Mutating a nanobody against a bacterial pyridoxamine 5'-phosphate oxidase domain protein

The target is a bacterial pyridoxamine 5'-phosphate oxidase N-terminal domain-containing protein: MTLDPQVDHRLRTEQNLWLATVRPNGTPHLVAIWFVWVAEKIYLCTGGDSVKVRNLTQNPQVSLALEDGTRPIVIEGLARPIDHPPAAVVDEFQRKYAWNIAGDDTYTQVIEIEPKRIRA

The starting binder is a nanobody: QVQLQESGGGLVMTGGSLRLSCAVSGRTPSNYPIAWFRQAPGKEREFVSGMPWVNGNTYSADSVKDRFTISRDKTKNTVYLQMNSLKPEDTAVYYCAADLREPGPVRTGEDDYDYWGQGTQVTVSS

Computed backbone of the complex, before any changes:
């Protein structure tokens, strides 16, 4: 797979994504999140009882966008909870946010998002 | 099991300064957004200023950004709000809030925060 190097660079460096999930009643939920880009997947670390985790458990379809609407990157993908993030994911959260997710006993749910479409 | 305790409120003259403190106790994640909100009598609670606990990038409401500064002291587990050039319209109960379920940028909606202090009164007299 050949990802545009500019898209890859922005996903590694930009701090925030907007994440859209679908509530059980079909209404949208939109929240800005911290994320990492590793092995062409997006990862978040969050609380297991959050609105976004409840939503994606019922409907794994998500949409994501970087912040700059004049240079848009929009990602459609499938989200799933995972129990054991790869070491590279833990390392990337530490590099990008100074955040040791492996040592965090409050934010214990890692979500893996597999992109199905990237529009840039 | 996380507790937020505000202090430092009081009565101050127009043009004066106050520093509010929010002591954070209990087990917290390594990083989370924390913010100050305020509620004037008869009004809805509104965002004032916030920051992520670790990465020190701050965000403040336009009405206060030239006058109020948020900061923190990691060794004391305390967040501060330095309020300068106070005006009568700054009179409100000031609340400290944290979102321990949503690691990410500071958010401005009160519904985005799940832990709240009891508040501290700031009164700015003419």
């Amino acid at each position: 797979m050949t990802l545009d190097p500019q898209v890859d660079h922005r996903l590694r460096t930009e701090q925030n994504l907007w994440l859209a999930t679908v509530r059980p009643n079909g209404t949208p939920h939109l929240v800005a999140i911290w994320f990492v880009w590793v092995a062409e997947k997006i990862y978040l670390c969050t609380g297991g009882d959050s609105v976004k985790v409840r939503n994606l458990t019922q409907n794994p379809q998500v949409s994501l966008a970087l912040e700059d609407g004049t240079r848009p990157i929009v990602i459609e993908g499938l989200a799933r909870p995972i129990d054991h993030p790869p070491a590279a994911v833990v390392d990337e959260f530490q590099r990008k946010y100074a955040w040791n997710i492996a040592g965090d006993d409050t934010y214990t749910q890692v979500i893996e998002i597999e992109p199905k479409r990237i529009r840039a | 099991q996380v507790q937020l305790q505000e202090s430092g409120g009081g009565l101050v003259m127009t043009g004066g300064s106050l520093r509010l403190s929010c002591a954070v106790s209990g087990r917290t994640p390594s990083n989370y957004p924390i913010a100050w909100f305020r509620q004037a009598p008869g009004k809805e609670r509104e965002f004032v200023s916030g920051m992520p606990w670790v990465n020190g990038n701050t965000y403040s409401a336009d009405s206060v950004k030239d006058r109020f500064t948020i900061s923190r002291d990691k060794t004391k587990n305390t967040v501060y709000l330095q309020m300068n050039s106070l005006k009568p319209e700054d009179t409100a109960v000031y609340y400290c809030a944290a979102d321990l379920r949503e690691p990410g940028p500071v958010r401005t909606g009160e519904d985005d925060y799940d832990y709240w202090g009891q508040g501290t009164q700031v009164t700015v007299s003419s």

The target site spans strands (Val31, Ala32, Ile33, Cys45, Thr46), helices (Lys52, Tyr97) and loops (Asn16, Trp34, Gly47, Ser50, Ala98, Trp99, Asp104 to Tyr107). Numbering runs sequentially along each chain, without an antibody scheme. Each variant mutates the working design, the best nanobody so far. All structures, gains and losses described here are computed estimates, not measurements.

Evaluate Pro103→Asp: is the predicted binder better, worse or equivalent? Worse. In CDR3, Pro103 rests against the target's Trp34, Thr46, Trp99 and Tyr107. With aspartate, no reliable complex emerges, probably because this largely aromatic pocket poorly accommodates a charge.

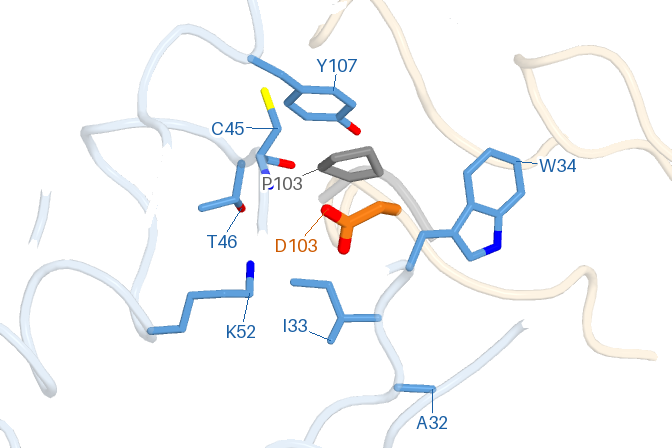
Pro103→Asp near target Trp34, Thr46 and Tyr107, with the old side chain gray, the new one orange and target residues blue. Throughout, dashed lines are the polar contacts of just the one model drawn; the description keeps to bonds found in a majority of the models.

Is predicted complex formation favoured or disfavoured by Pro105→Thr? Disfavoured. This CDR3 proline lies against target Asn16, Ala32, Ile33 and Trp34. The threonine variant cannot be placed confidently, suggesting that the ring's shape or rigidity matters.

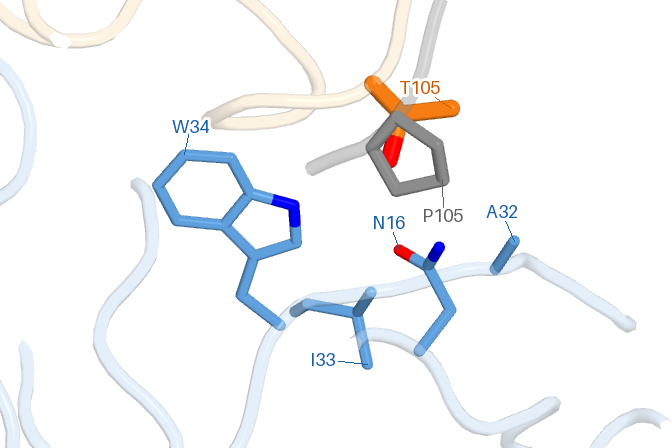
Pro105→Thr beside target Asn16, Ala32, Ile33 and Trp34.

True or false: with Leu100→Phe/Glu102→Thr, the nanobody is expected to bind less well than the working design? False; predicted binding improves, and both CDR3 mutations are kept. Position 100 trades a backbone hydrogen bond to target Tyr107 for packing against Thr106. Position 102 exchanges its salt bridge with target Lys52 for a hydrogen bond, still touches Val31, and adds packing against Ile33 and Lys52. CDR1 contacts also shift, and neither mutation can be credited alone.

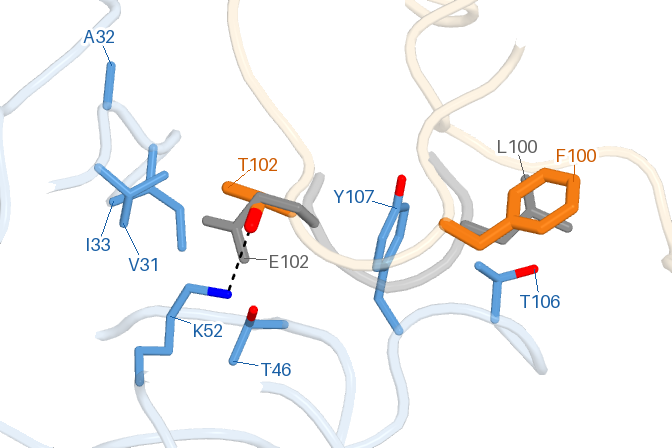
Leu100→Phe/Glu102→Thr with target Val31, Ile33, Lys52, Thr106 and Tyr107.

How does Arg101→Asp affect the modelled bound state? It is stabilised, and the mutation is kept. Both CDR3 residues touch target Ser50 and hydrogen-bond through their backbone to Thr46, Gly47 and Lys52, so contacts do not explain the gain. A negative charge may simply suit the neighbourhood of that lysine better.

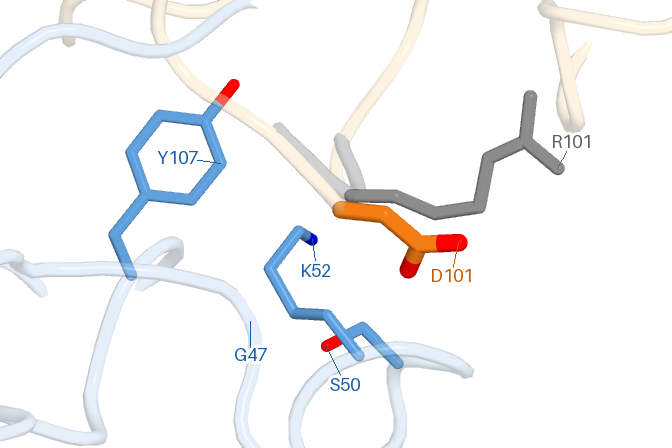
Arg101→Asp near target Gly47, Ser50 and Lys52.

Would Pro103→Ile make a stronger or weaker candidate? Far weaker, by prediction. The proline now nestles among target Ile33, Cys45, Thr46, Trp99 and Tyr107, with a backbone-to-backbone hydrogen bond to Trp34. Isoleucine yields no dependable binding arrangement, so hydrophobicity alone appears insufficient.

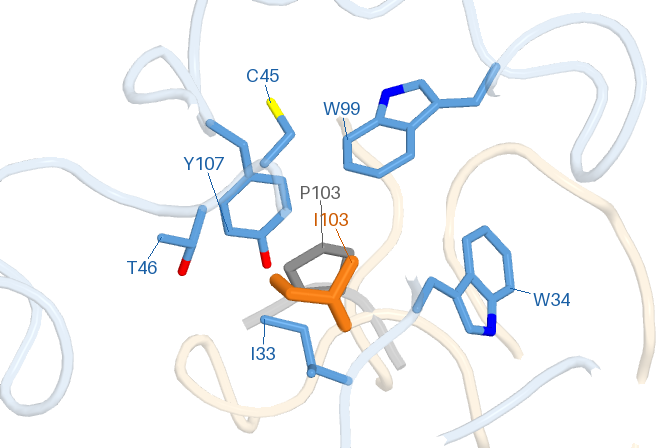
Pro103→Ile among target Ile33, Trp34, Cys45, Trp99 and Tyr107.

Evaluate Asp101→Tyr: better, worse or equivalent in predicted binding? Worse. Tyrosine preserves the backbone bonds to target Thr46 and Gly47 but loses the bond to Lys52 and the contact with Ser50. A bulky, neutral ring probably fits this polar spot less well than a small acid.

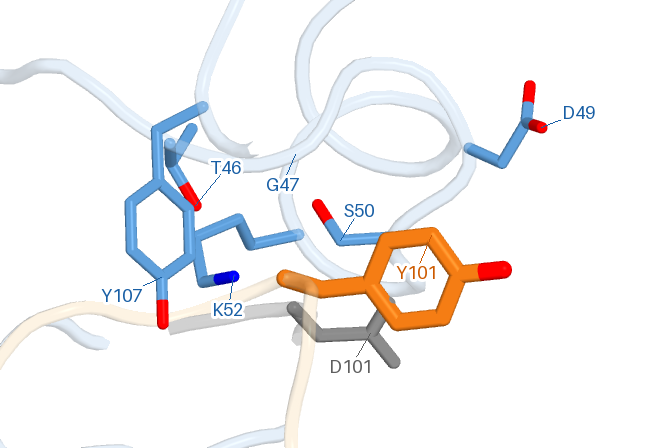
Asp101→Tyr beside target Thr46, Gly47, Ser50 and Lys52.

Is modelled complex formation favoured or disfavoured by Thr102→Asp/Gly104→Ala? Strongly disfavoured. In the working design, Thr102 meets target Val31, Ile33 and Lys52, while CDR3's Gly104 only grazes target Asn16 and Ala32 to Trp34. The variant has no trustworthy placement. Lost threonine packing, a crowded loop or both could be responsible.

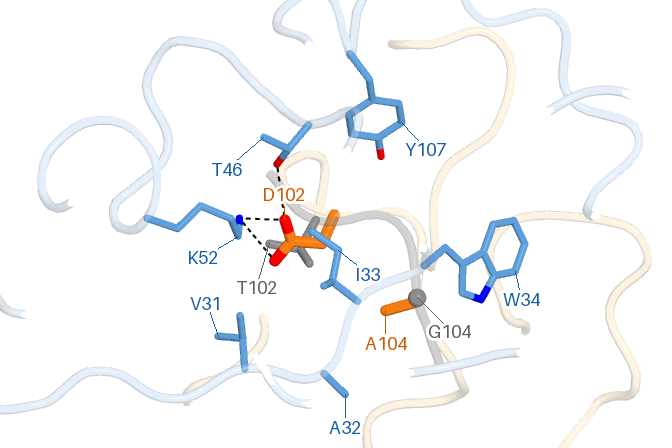
Thr102→Asp/Gly104→Ala with target Val31, Ile33, Trp34 and Lys52.

True or false: Phe100→Pro lowers predicted binding? True, and by a large margin. Packing against target Thr106 gives way to a backbone bond to Tyr107. The binder's Tyr32 also gains a backbone bond to that tyrosine, but its Asp99 loses one. Binder Thr28 loses its bond to target Asp105, and Pro103 its contact with target Ile33. Proline's constrained backbone may disturb the surrounding loops.

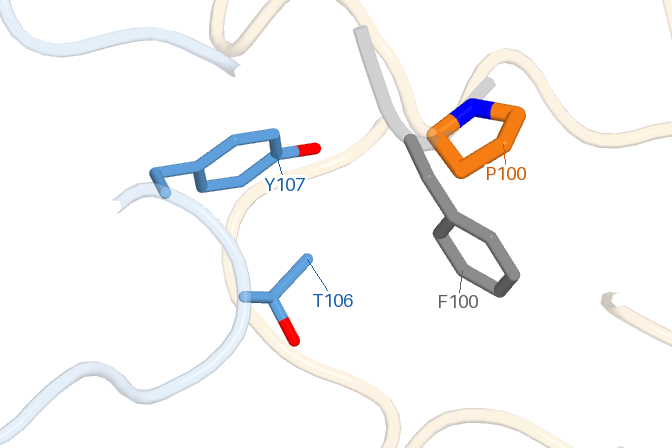
Phe100→Pro beside target Thr106 and Tyr107.

What does Tyr32→Leu/Asn55→Pro do to the computed bound state? It destabilises it. CDR1's Tyr32 leans on target Thr106 and Tyr107, whereas leucine makes no lasting contact. Hydrogen bonds from binder Arg27 and Thr28 also disappear. Position 55, in CDR2, has no stable contact either way. Losing the aromatic ring is a plausible cause, though the proline may contribute.

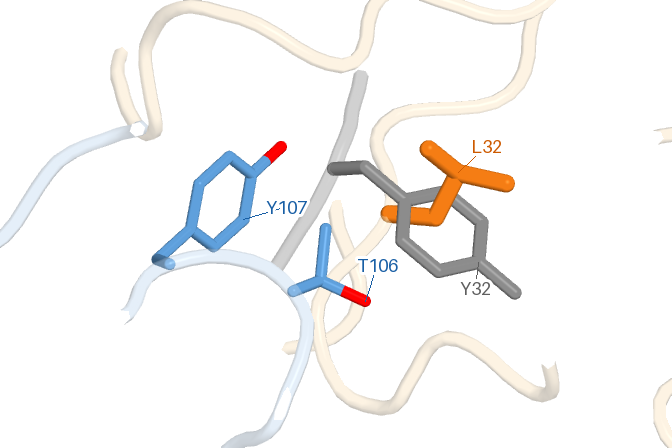
Tyr32→Leu beside target Thr106 and Tyr107.

Would Thr102→Val/Pro105→Arg be a stronger or weaker candidate? Much weaker, the prediction suggests. Valine lacks the hydroxyl that bonds to target Lys52, and arginine puts a long, charged chain where proline meets target Asn16 and Ala32. No convincing complex results, and either change could be to blame.

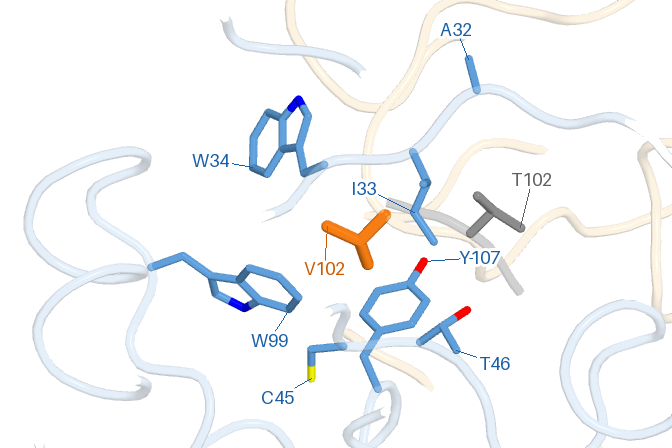
Thr102→Val with target Ala32, Ile33, Trp34 and Thr46.

Evaluate Val54→Ile/Gly104→Glu: is binding expected to be better, worse or equivalent? Far worse. CDR2's Val54 touches target Ala98, and Gly104 skims the surface around target Trp34. The variant's position on the target is uncertain. Glutamate may crowd or strain CDR3, but its effect cannot be separated from isoleucine's.

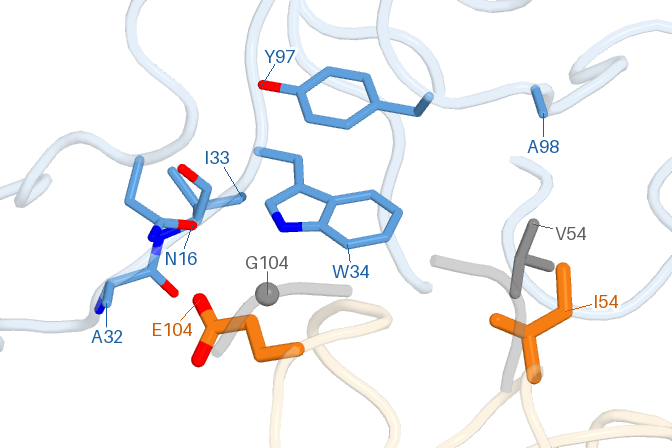
Val54→Ile/Gly104→Glu near target Asn16, Trp34, Tyr97 and Ala98.

Is predicted complex formation favoured or disfavoured by Asn31→Val? Favoured, so valine joins the working design. This CDR1 position keeps its packing against target Trp34 and Trp99 and now reaches Tyr107. A compact nonpolar side chain probably suits these aromatic rings better than a polar amide.

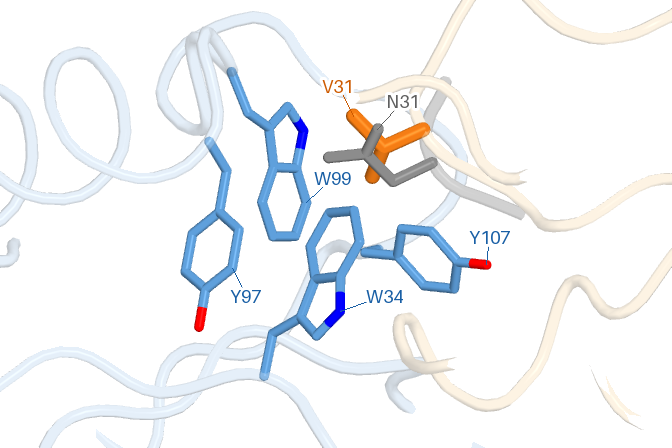
Asn31→Val among target Trp34, Trp99 and Tyr107.

True or false: with Gly104→Ala/Pro105→Leu, predicted binding falls below that of the working design? True; it falls sharply. Alanine only brushes target Trp34, and leucine replaces proline's packing against target Asn16 and Ala32 with a faint touch on Asn16. The glycine–proline pair may shape a turn that the replacements reproduce poorly.

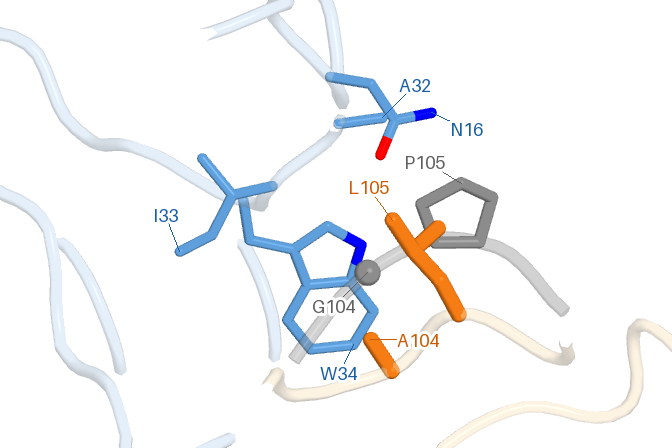
Gly104→Ala/Pro105→Leu beside target Asn16, Ala32, Ile33 and Trp34.

How does Pro103→Ile affect the modelled bound state now that the binder carries Val31? It is greatly destabilised. Again, isoleucine gives no reliable complex, whereas proline fills the pocket by target Trp99 and Tyr107 and bonds to Trp34's backbone. The added CDR1 packing apparently cannot compensate.

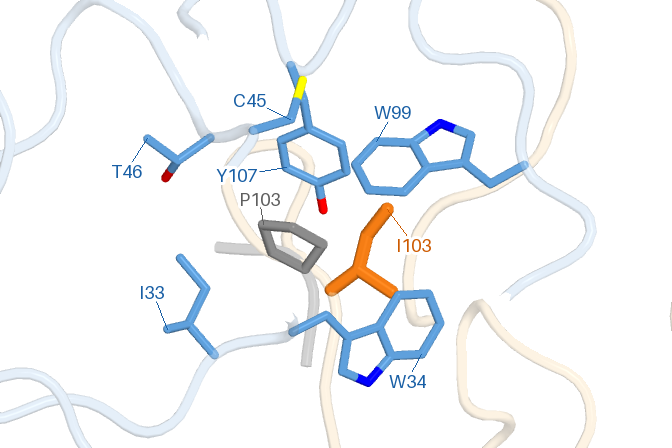
Pro103→Ile laid onto the earlier design's pose, among target Trp34, Trp99 and Tyr107.

Would Asp101→Pro/Gly104→Ile make a stronger or weaker candidate? A far weaker one, as computed. Asp101 by now forms a salt bridge with target Lys52, alongside backbone bonds to Thr46 and Gly47. Proline removes the charge and the backbone NH, while isoleucine adds bulk in place of glycine. Either could explain why no credible placement emerges.

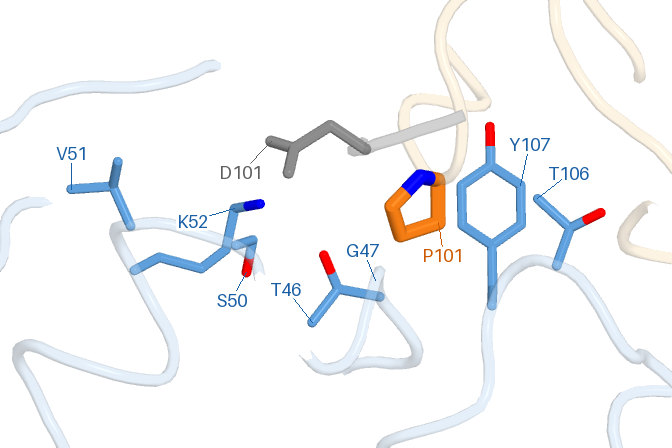
Asp101→Pro laid onto the earlier design's pose, near target Thr46, Gly47, Ser50 and Lys52.

Evaluate Pro29→Thr/Pro52→Val: a better, worse or equivalent predicted binder? Better, and both mutations are kept. In CDR1, Pro29 has no persistent contact at this stage, but threonine hydrogen-bonds to target Asp104, bonds through its backbone to Asp105 and touches Thr106. CDR2's position 52 meets target Trp34 before and after. Binder Thr28, Ser30 and Tyr32 give up some contacts. The new polar bonds may outweigh those losses, although neither mutation is tested alone.

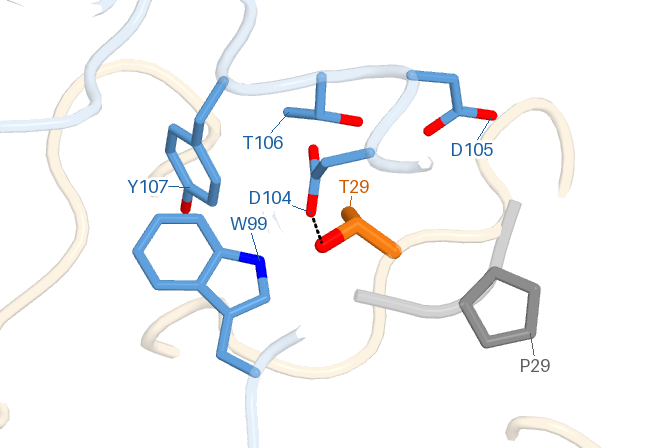
Pro29→Thr beside target Asp104, Asp105 and Thr106.

The best design overall carries Pro29→Thr/Asn31→Val/Pro52→Val/Leu100→Phe/Arg101→Asp/Glu102→Thr. It has a confidently modelled interface and is predicted to be a far better binder than the start: QVQLQESGGGLVMTGGSLRLSCAVSGRTTSVYPIAWFRQAPGKEREFVSGMVWVNGNTYSADSVKDRFTISRDKTKNTVYLQMNSLKPEDTAVYYCAADFDTPGPVRTGEDDYDYWGQGTQVTVSS

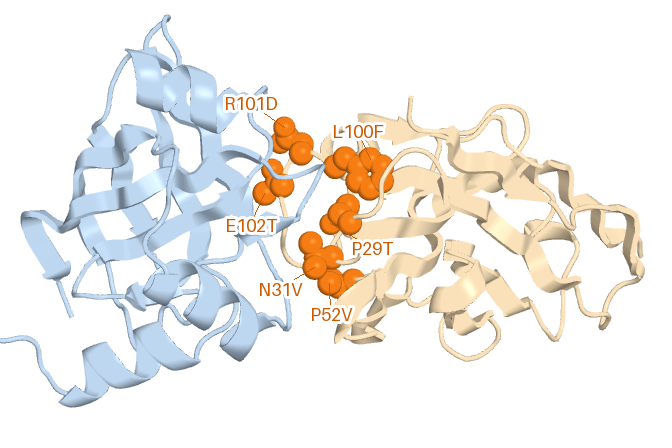
The final complex, with the target pale blue, the binder pale orange and side chains changed from the start as orange spheres.

For this target, the predictions favour an interface built around CDR3. Its Pro103 sits in the target's aromatic pocket, followed by Gly104 and Pro105, while binder Arg107 bonds to the backbone of target Ala32. A small acid at 101 suits the area around target Lys52. Phenylalanine at 100 and threonine at 102 are favoured as a pair, supplying packing and a hydroxyl for that lysine.

Around this core, the predictions favour a compact nonpolar residue at binder position 31 against the target's aromatic rings. The best design also has valines at 52 and 54 against target Trp34, Tyr32 against target Tyr107, and hydrogen-bonding side chains at 27 to 29 facing target Asp104 to Thr106.

They argue against replacing the binder's Pro103 or Pro105, or placing proline at 100 or tyrosine at 101. Every variant that enlarges Gly104 also fares far worse, though always alongside another mutation, so keeping glycine there is prudent but less firmly supported.